Reading a minibinder interface on a DUF2190 protein

A phenylalanine in a loop is the landmark of this site on a DUF2190 domain-containing protein from Corynebacterium. Around it lie strands and loops bearing acidic, basic and nonpolar side chains. The binder is a 67-residue miniprotein.

Target sequence: MSYQNRTYDRFAPADDMTVHAAAAVKGRHFVTFTGEETNGHAQVVPATAGAYPAGVAAYDAAKDNLVGLKRGNRVITVATAEKLAAGTTVEVGTDGIAIAHSTGVAVGTVYAAGDVEGTVLVALNV

Starting binder: GYYYYSLQEPEYAVQELLGLDYDEAEKLGHEFLNYLLKKGYKVTPEQSFYENIPEFEEFYEEYKREQ

Backbone model:
């Protein structure tokens, strides 16, 4: 049996990840990987509009704190500045909010309005 | 096995110890990790939560007093 080109998990498979905030991040906002690690934790910063993000920060974290990263097949609360109807495809907007999909990378679909004003529930594709 | 959660997912150990719902356990678990960092401990995703239960108990007593 050949095991050429084995794929390894960098982190054990899990529902969420713990990540290092390399800059202050906000809960309910998209974040992106820097490509670096600190003490074995992947680093994140606030997301770049239109890009494919790492996921959503679980809560506010100051620079150099650890924070939970929500990603994968979930329906979660994401900040938005728009009224987004159920079924709307979304992308990352300025400051890491959800906006209606246009020219950026699609990252999920609106499930419903969030329970908190200024949020939507997003079924993530990240 | 599953009784020895890692610091990559502190929420499961916190749920087991305190009976909190997942989102509360996730927040408190990460506050604990940041408490360890502030105390000068090295915190990595591969470390066992089980080995840090005494530190968690100290953290939690302080946390409760500051609520």
């Amino acid at each position: 049996m050949s095991y050429q080109n084995r794929t390894y998990d960098r982190f054990a498979p899990a529902d969420d990840m713990t990540v290092h905030a390399a800059a202050a991040v906000k809960g309910r906002h998209f974040v992106t990987f820097t490509g670096e690690e600190t003490n074995g934790h992947a680093q994140v910063v606030p997301a770049t509009a239109g890009a494919y993000p790492a996921g959503v920060a679980a809560y506010d974290a100051a620079k150099d704190n650890l924070v939970g990263l929500k990603r994968g097949n979930r329906v979660i609360t994401v900040a938005t500045a728009e009224k987004l109807a159920a079924g709307t495809t979304v992308e990352v907007g300025t400051d890491g909010i959800a906006i209606a999909h246009s020219t950026g990378v699609a990252v999920g679909t609106v499930y419903a309005a969030g329970d908190v004003e200024g949020t939507v529930l997003v079924a993530l594709n990240v | 096995g599953y009784y020895y959660y890692s610091l990559q997912e502190p929420e499961y150990a916190v749920q087991e110890l305190l009976g909190l719902d997942y989102d509360e356990a996730e927040k408190l678990g990460h506050e604990f990790l940041n408490y360890l960092l502030k105390k000068g401990y090295k915190v990595t995703p591969e470390q066992s939560f089980y080995e840090n239960i005494p530190e968690f108990e100290e953290f939690y007593e302080e946390y409760k007093r500051e609520q």

Every structure and outcome here is computed rather than measured, with each effect coming from a comparison of modelled interfaces. Each round makes two substitutions in the working design, the best so far, and is judged against it. Substituted residues always belong to the binder, and the residues they touch to the target.

Round 1. Loop residue Gln8 rests on target Phe11 and hydrogen-bonds to Ala12 and Thr18, while Glu26 in helix 2 forms a salt bridge with Lys70 but lies near acidic Asp16. What do Gln8Asn and Glu26Gln do?

Prediction: The pair is predicted to strengthen binding greatly, and both enter the working design. Asn8 gives up Ala12 but adds packing on Met17 and a hydrogen bond to the Thr18 backbone. Gln26 hydrogen-bonds to both Asp16 and Lys70 and packs on Ala58. A neutral amide probably suits a spot between opposite charges, though the credit cannot be divided.

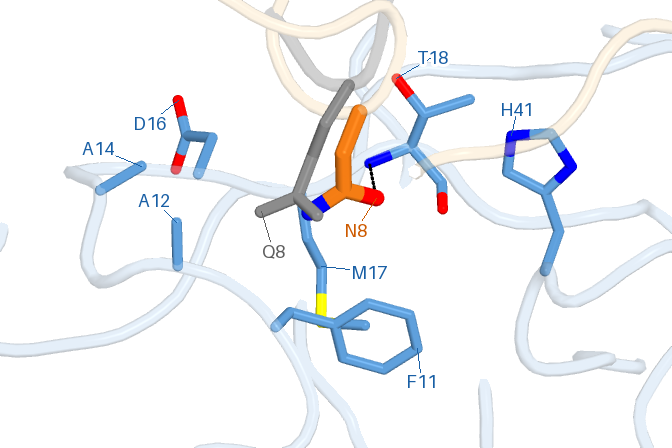
Gln8Asn near target Phe11, Met17 and Thr18, with the old side chain gray, the new one orange and target residues blue. Only one of the repeated predictions is pictured each time, with dashes for its possible hydrogen bonds; the discussion ignores those that don't recur across predictions.

Round 2. In the loop after helix 2, Pro45 packs on target Phe11, Gly40 and His41, and Glu46 forms a salt bridge with Arg10. What follows from Pro45Tyr and Glu46Arg?

Prediction: Binding is predicted to weaken sharply, so neither is kept. Tyr45 finds backbone hydrogen bonds to Arg10, Ala12 and Asn39 but leaves His41, and Arg46 has no lasting partner. Binder Asn8 also loses part of its hold on Thr18. The new bonds apparently cannot offset these losses.

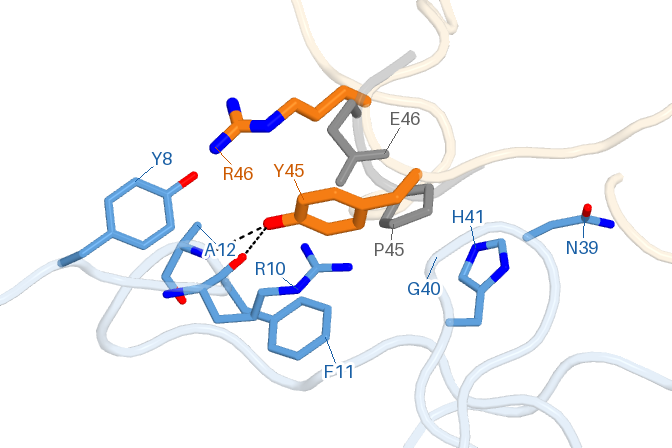
Pro45Tyr and Glu46Arg beside target Arg10, Phe11, Asn39 and His41.

Round 3. Binder Tyr41, in the same loop, has no lasting target contact, whereas Pro45 lies against Phe11, Gly40 and His41. How do Tyr41Lys and Pro45Ala fare?

Prediction: They are predicted to weaken binding and are dropped. Lys41 finds no partner, while Ala45 keeps proline's contacts and adds a backbone bond to Asn39. However, binder residues 8, 9 and 12 each lose a contact. Proline's rigidity may help position the binder, or Tyr41 may support its fold.

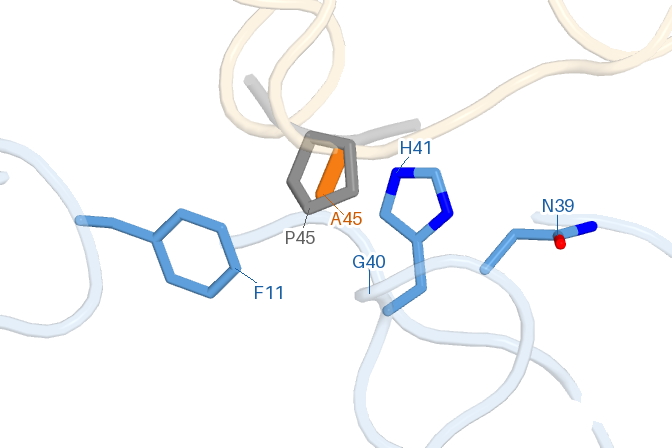
Pro45Ala beside target Phe11, Asn39, Gly40 and His41.

Round 4. His30 in helix 2 hydrogen-bonds to target Thr18 and Tyr59 and packs on them, Val67 and Gly68. Loop residue Val43 packs on Leu66. What comes of His30Phe and Val43Phe?

Prediction: Modelled binding weakens greatly, and the variant, which has no reliable placement on the target, is discarded. Phenylalanine cannot make histidine's side-chain hydrogen bonds, and a ring at 43 may crowd Leu66.

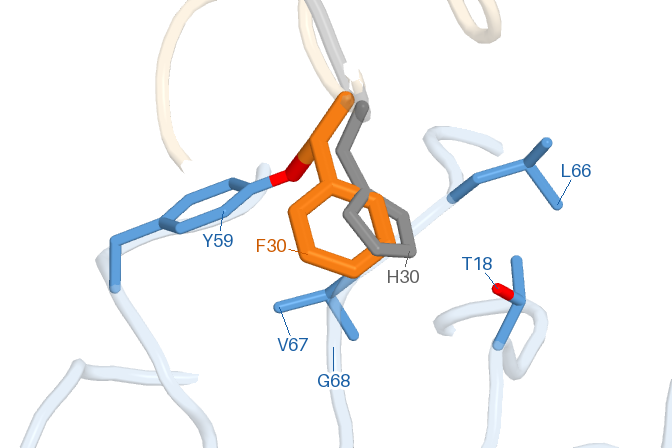
His30Phe among target Thr18, Tyr59, Val67 and Gly68.

Round 5. Leu33 in helix 2 packs on target Leu66, and loop residue Thr44 on Asn39. What is the effect of Leu33Met and Thr44Ile?

Prediction: A large weakening of binding is predicted, with no dependable bound arrangement, and the working design stands. Flexible methionine may fit Leu66 less snugly than leucine, but the contacts offer no clear explanation.

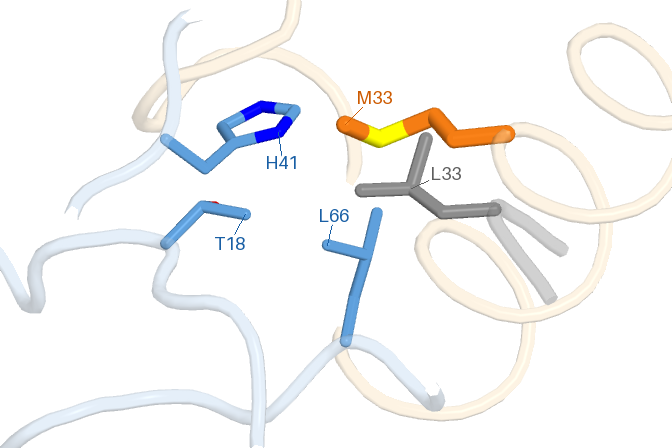
Leu33Met near target Thr18, His41 and Leu66.

Round 6. In helix 2, Tyr22 hydrogen-bonds to target Asp16, and Gln26 links Asp16 with Lys70 while touching Ala58. What happens with Tyr22Glu and Gln26Arg?

Prediction: This pair is expected to weaken binding severely and is set aside. The binder's position becomes uncertain. Glu22 would bring negative charge toward Asp16, and Arg26 positive charge toward Lys70, so repulsion is plausible at either position.

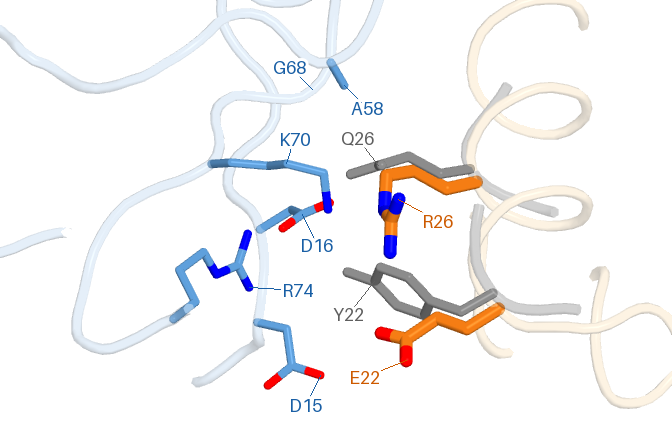
Tyr22Glu and Gln26Arg near target Asp16, Lys70 and Arg74.

Round 7. Asn8 packs on target Phe11 and Met17 and hydrogen-bonds to Thr18. Tyr12 in helix 1 packs on Ala14 and hydrogen-bonds to the side chain and backbone of Asp15. What do Asn8Ser and Tyr12Leu bring?

Prediction: Predicted binding becomes far weaker, and neither stays. Ser8 only grazes Thr18, and Leu12 makes no steady contact. Serine is probably too small to fill asparagine's place, and leucine has no hydroxyl to offer Asp15.

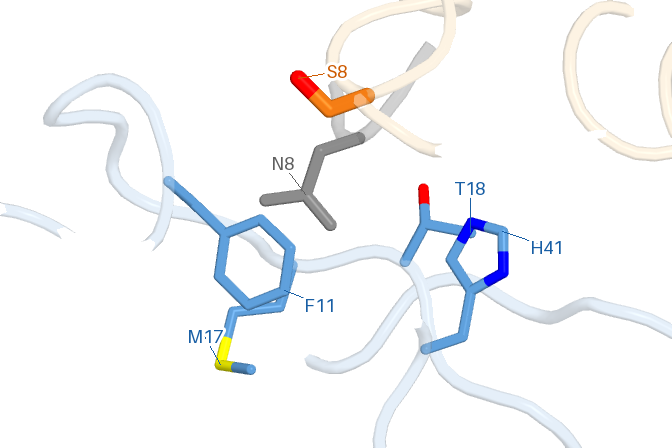
Asn8Ser near target Phe11, Met17 and Thr18.

Round 8. Gln26 spans target Asp16 and Lys70, and one helical turn away His30 sits among Thr18, Tyr59, Val67 and Gly68. How does the design respond to Gln26Asn and His30Lys?

Prediction: The substitutions are predicted to weaken binding greatly and are not adopted. No trustworthy complex emerges. The shorter amide may fail to reach both charged partners, and lysine lacks the compact polar ring of histidine.

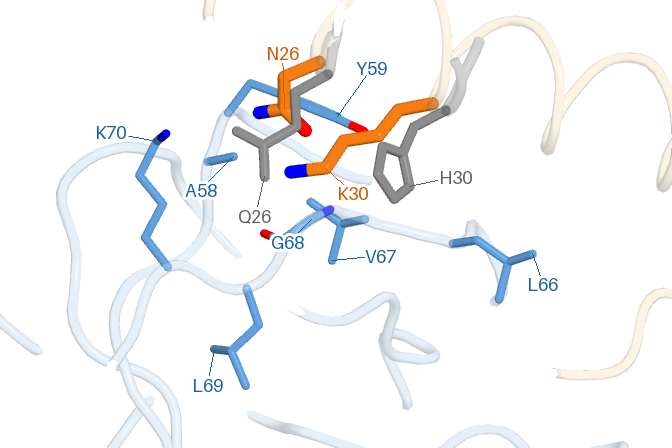
Gln26Asn and His30Lys, laid onto the earlier design's pose, near target Ala58, Tyr59 and Lys70.

Round 9. Tyr12 engages target Ala14 and Asp15. Asn34 in helix 2 packs on Asn65 and Leu66 and hydrogen-bonds to the Leu66 backbone. What results from Tyr12Ala and Asn34Asp?

Prediction: Computed binding weakens steeply, the docking is unresolved, and both are rejected. Alanine removes the ring and hydroxyl, while aspartate cannot donate a side-chain hydrogen bond as asparagine can. Either could be responsible.

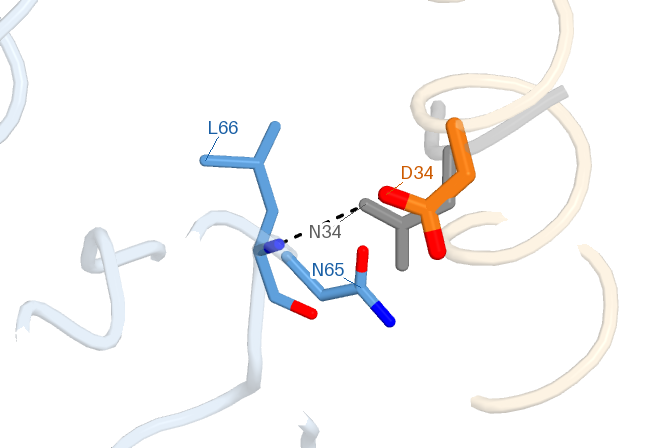
Asn34Asp beside target Asn65 and Leu66.

Round 10. Asn8 contacts target Phe11, Met17 and Thr18, while loop residue Lys42 just brushes Asn39. What do Asn8Gln and Lys42Leu change?

Prediction: Together they are predicted to weaken binding greatly, leaving the working design as it is. Leu42 packs on Asn39. Gln8 retains Phe11 and a hydrogen bond from its own backbone to Thr18, but loses Met17 and the other Thr18 bonds. As in round 1, asparagine's length seems the closer fit.

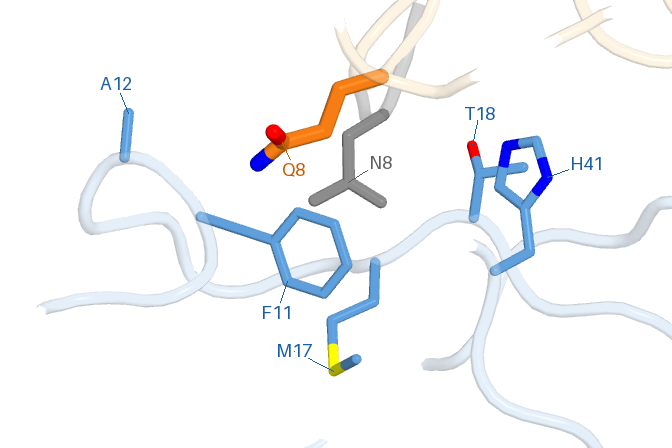
Asn8Gln near target Phe11, Met17 and Thr18.

Round 11. Loop residue Leu7 makes only glancing contact with target Thr18, and Thr44 packs on Asn39. Where do Leu7Phe and Thr44Arg lead?

Prediction: They are predicted to strengthen binding, and both are carried forward. Phe7 hydrogen-bonds to Thr18 through its backbone, while Arg44 only skims Asn39 and His41. Binder Val43 gains a backbone bond to His41, although Glu46 loses its salt bridge with Arg10. Since the new bonds use the binder's main chain, the benefit may lie in how its loops settle.

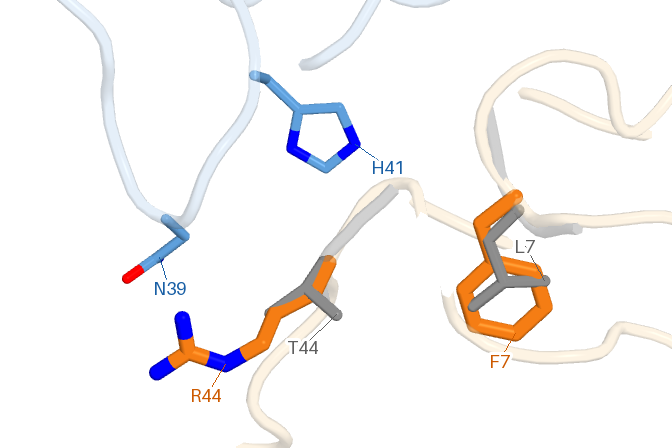
Leu7Phe and Thr44Arg, with target Asn39 and His41.

Round 12. Loop residue Glu9 packs on target Ala14, and Arg44 lightly touches Asn39 and His41. What is the outcome of Glu9His and Arg44Thr?

Prediction: Binding is predicted to strengthen, and the working design takes both, returning position 44 to threonine. His9 still packs on Ala14, and Thr44 stays at the fringe. Binder Tyr3 now packs on target Ala12, binder Tyr12 on Ala14, and the salt bridge from Glu46 to Arg10 returns. Removing a negative charge near target Asp15 and Asp16 may help. The reversal also suggests that Arg44 was dispensable.

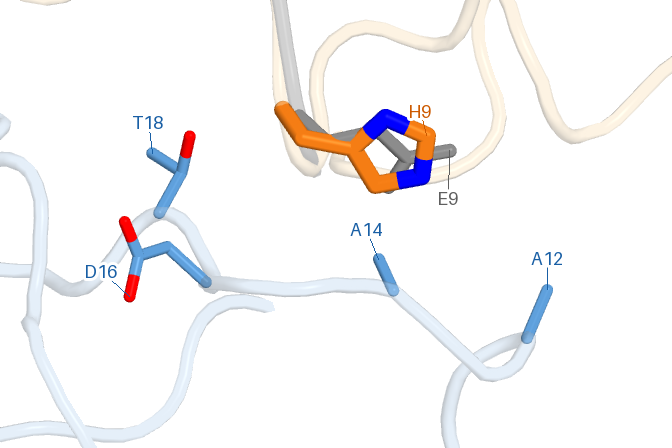
Glu9His near target Ala12, Ala14 and Asp16.

Round 13. Gln26 hydrogen-bonds to target Asp16 and Lys70, and Pro45 rests on Phe11, Gly40 and His41. How do Gln26Glu and Pro45Tyr perform?

Prediction: The modelled result is a large weakening of binding, without a well-defined complex, so both are discarded. Glutamate would restore the like charge beside Asp16, and tyrosine may be too bulky for proline's niche.

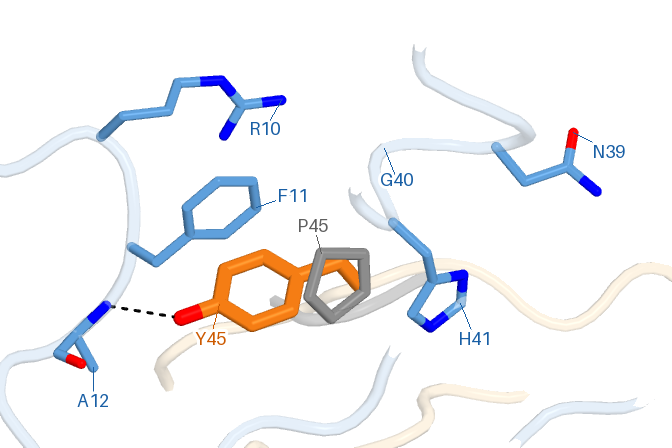
Pro45Tyr near target Phe11, Gly40 and His41.

Round 14. Glu11 in helix 1 sits close to the like charge of target Asp16, and Thr44 grazes Asn39 and His41. What follows from Glu11Lys and Thr44His?

Prediction: Binding is expected to weaken greatly, and the pair is dropped. The binder cannot be placed with assurance. The contacts do not explain this, since lysine might have paired with Asp16 and position 44 has accommodated both threonine and arginine.

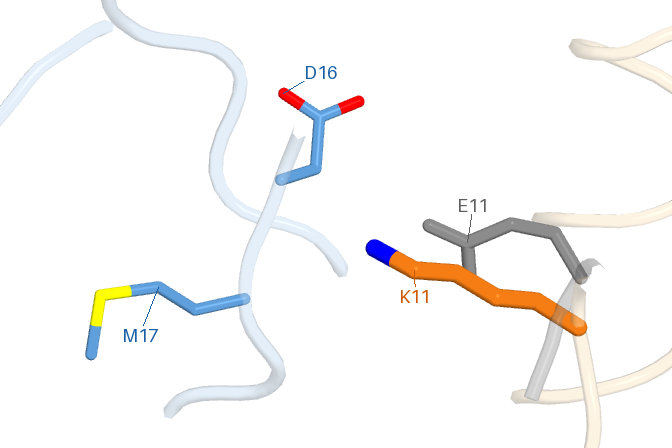
Glu11Lys, laid onto the earlier design's pose, near target Asp16 and Met17.

Round 15. Lys27 in helix 2 packs on target Tyr59, and Pro45 on Phe11, Gly40 and His41. What do Lys27Val and Pro45Asp do?

Prediction: They are predicted to weaken binding severely and are not kept. The binding mode is left in doubt. Valine is short and less suited to a helix, while aspartate would press a charge against the Phe11 ring, and either may contribute.

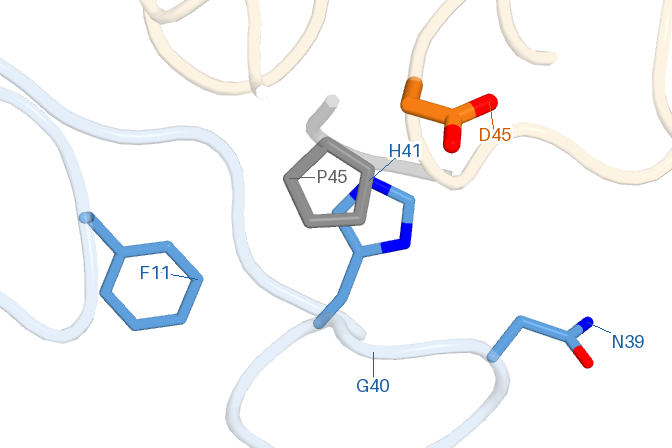
Pro45Asp, laid onto the earlier design's pose, beside target Phe11, Gly40 and His41.

Round 16. Binder Pro10 in helix 1 has marginal contact with target Thr18, and Lys27 lies against Tyr59. What comes of Pro10Tyr and Lys27Met?

Prediction: Predicted binding weakens greatly, with no settled orientation, and the working design is unchanged. Methionine could in principle pack on Tyr59, so the contacts explain little. Proline may help start helix 1, or lysine's charge may matter.

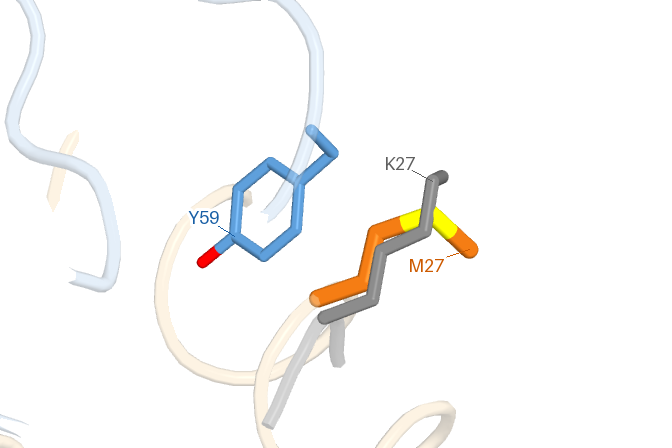
Lys27Met beside target Tyr59.

Round 17. Tyr12 packs on target Ala14 and hydrogen-bonds to Asp15, while Asp23 in helix 2 forms a salt bridge with Lys70. How do Tyr12Pro and Asp23Asn fare?

Prediction: The pair is predicted to weaken binding and is set aside. Pro12 has no lasting target contact, and Asn23 holds Lys70 by a hydrogen bond instead of a salt bridge. Binder Phe7 and His9 gain contacts, but Asn8 loses Met17 and a bond to Thr18. Losing tyrosine's hold on Asp15 probably contributes.

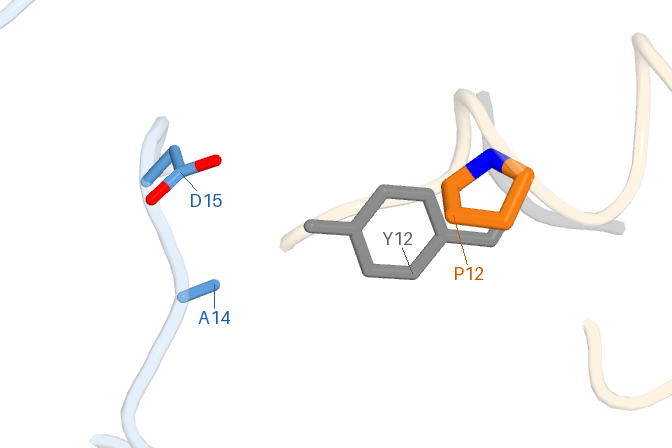
Tyr12Pro near target Ala14 and Asp15.

Round 18. Phe7 hydrogen-bonds through its backbone to target Thr18, and Asn8 bonds to Thr18 while packing on Phe11 and Met17. What happens with Phe7Ile and Asn8His?

Prediction: A large weakening of binding is computed, and neither is adopted. No convincing docked structure forms. Histidine may not reproduce asparagine's close fit, and branched isoleucine may reshape the loop.

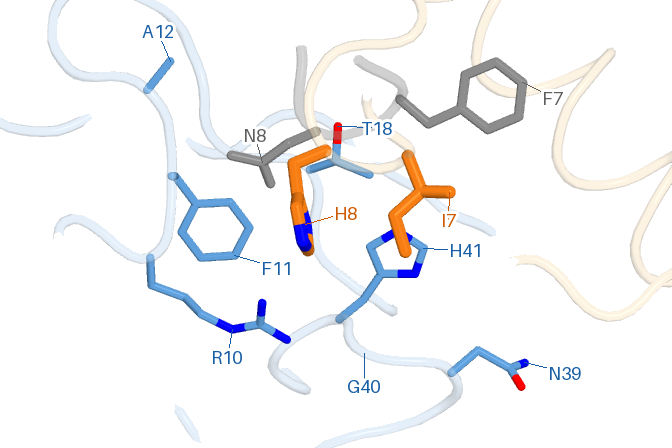
Phe7Ile and Asn8His near target Phe11, Ala12 and Thr18.

Round 19. His9 packs on target Ala14, and Pro45 on Phe11, Gly40 and His41. What results from His9Asn and Pro45Tyr?

Prediction: These are predicted to weaken binding greatly, leave the interface ill-defined and are discarded. Tyr45 has accompanied a large loss with each partner tried, which casts suspicion on its bulk, although it is never tested alone.

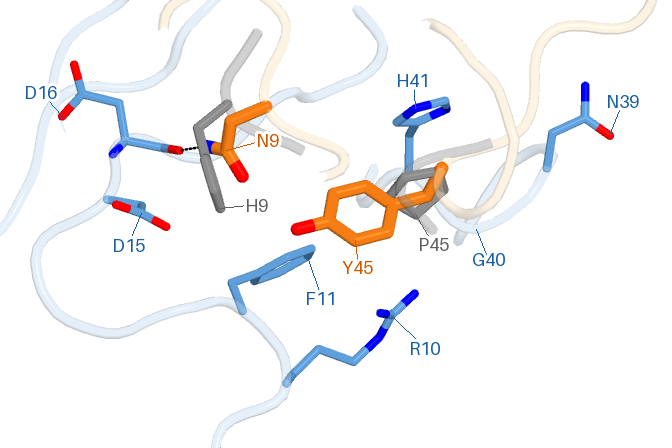
His9Asn and Pro45Tyr near target Phe11, Asp15, Asp16 and His41.

The best design overall is the one from round 12, which differs from the start by Leu7Phe, Gln8Asn, Glu9His and Glu26Gln. It is predicted to bind far more strongly than the starting binder, and its interface is modelled with confidence.

Final binder: GYYYYSFNHPEYAVQELLGLDYDEAQKLGHEFLNYLLKKGYKVTPEQSFYENIPEFEEFYEEYKREQ

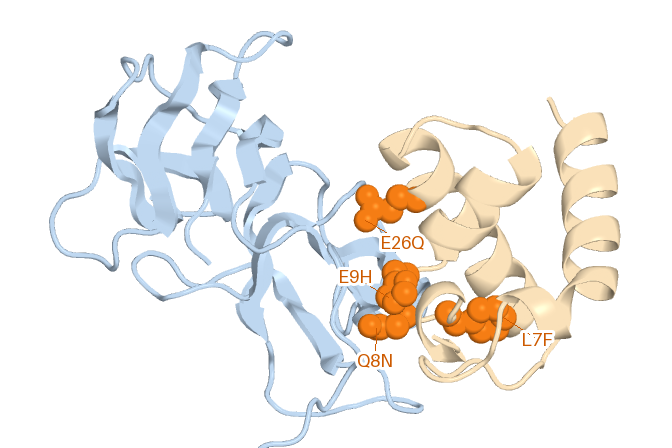
The whole final complex, with the target pale blue, the binder pale orange and side chains that differ from the start as orange spheres.

What does this target want from a binder? Because substitutions come in pairs, preferences at single positions remain inferences. The predictions favor asparagine at binder position 8, packed on target Phe11 and Met17 and hydrogen-bonded to Thr18, with phenylalanine at 7 and histidine at 9 beside it. They favor tyrosines at 12 and 22 to hydrogen-bond with target Asp15 and Asp16, glutamine at 26 to span Asp16 and Lys70, and histidine's polar ring at 30 against Thr18 and Tyr59.

The predictions also favor keeping binder Leu33, Leu37 and Val43 as nonpolar cover for target Leu66, with Asn34 bonded to its backbone. Binder Lys27 lies along target Tyr59, compact Pro45 sits against Phe11, and acidic Asp23 and Glu46 pair with Lys70 and Arg10. They disfavor a charged or shorter side chain at 26, serine or larger residues at 8, and replacement of Tyr12, His30 or Pro45. Light contact is no assurance that a position is free to change, as the rounds involving binder positions 10 and 44 suggest.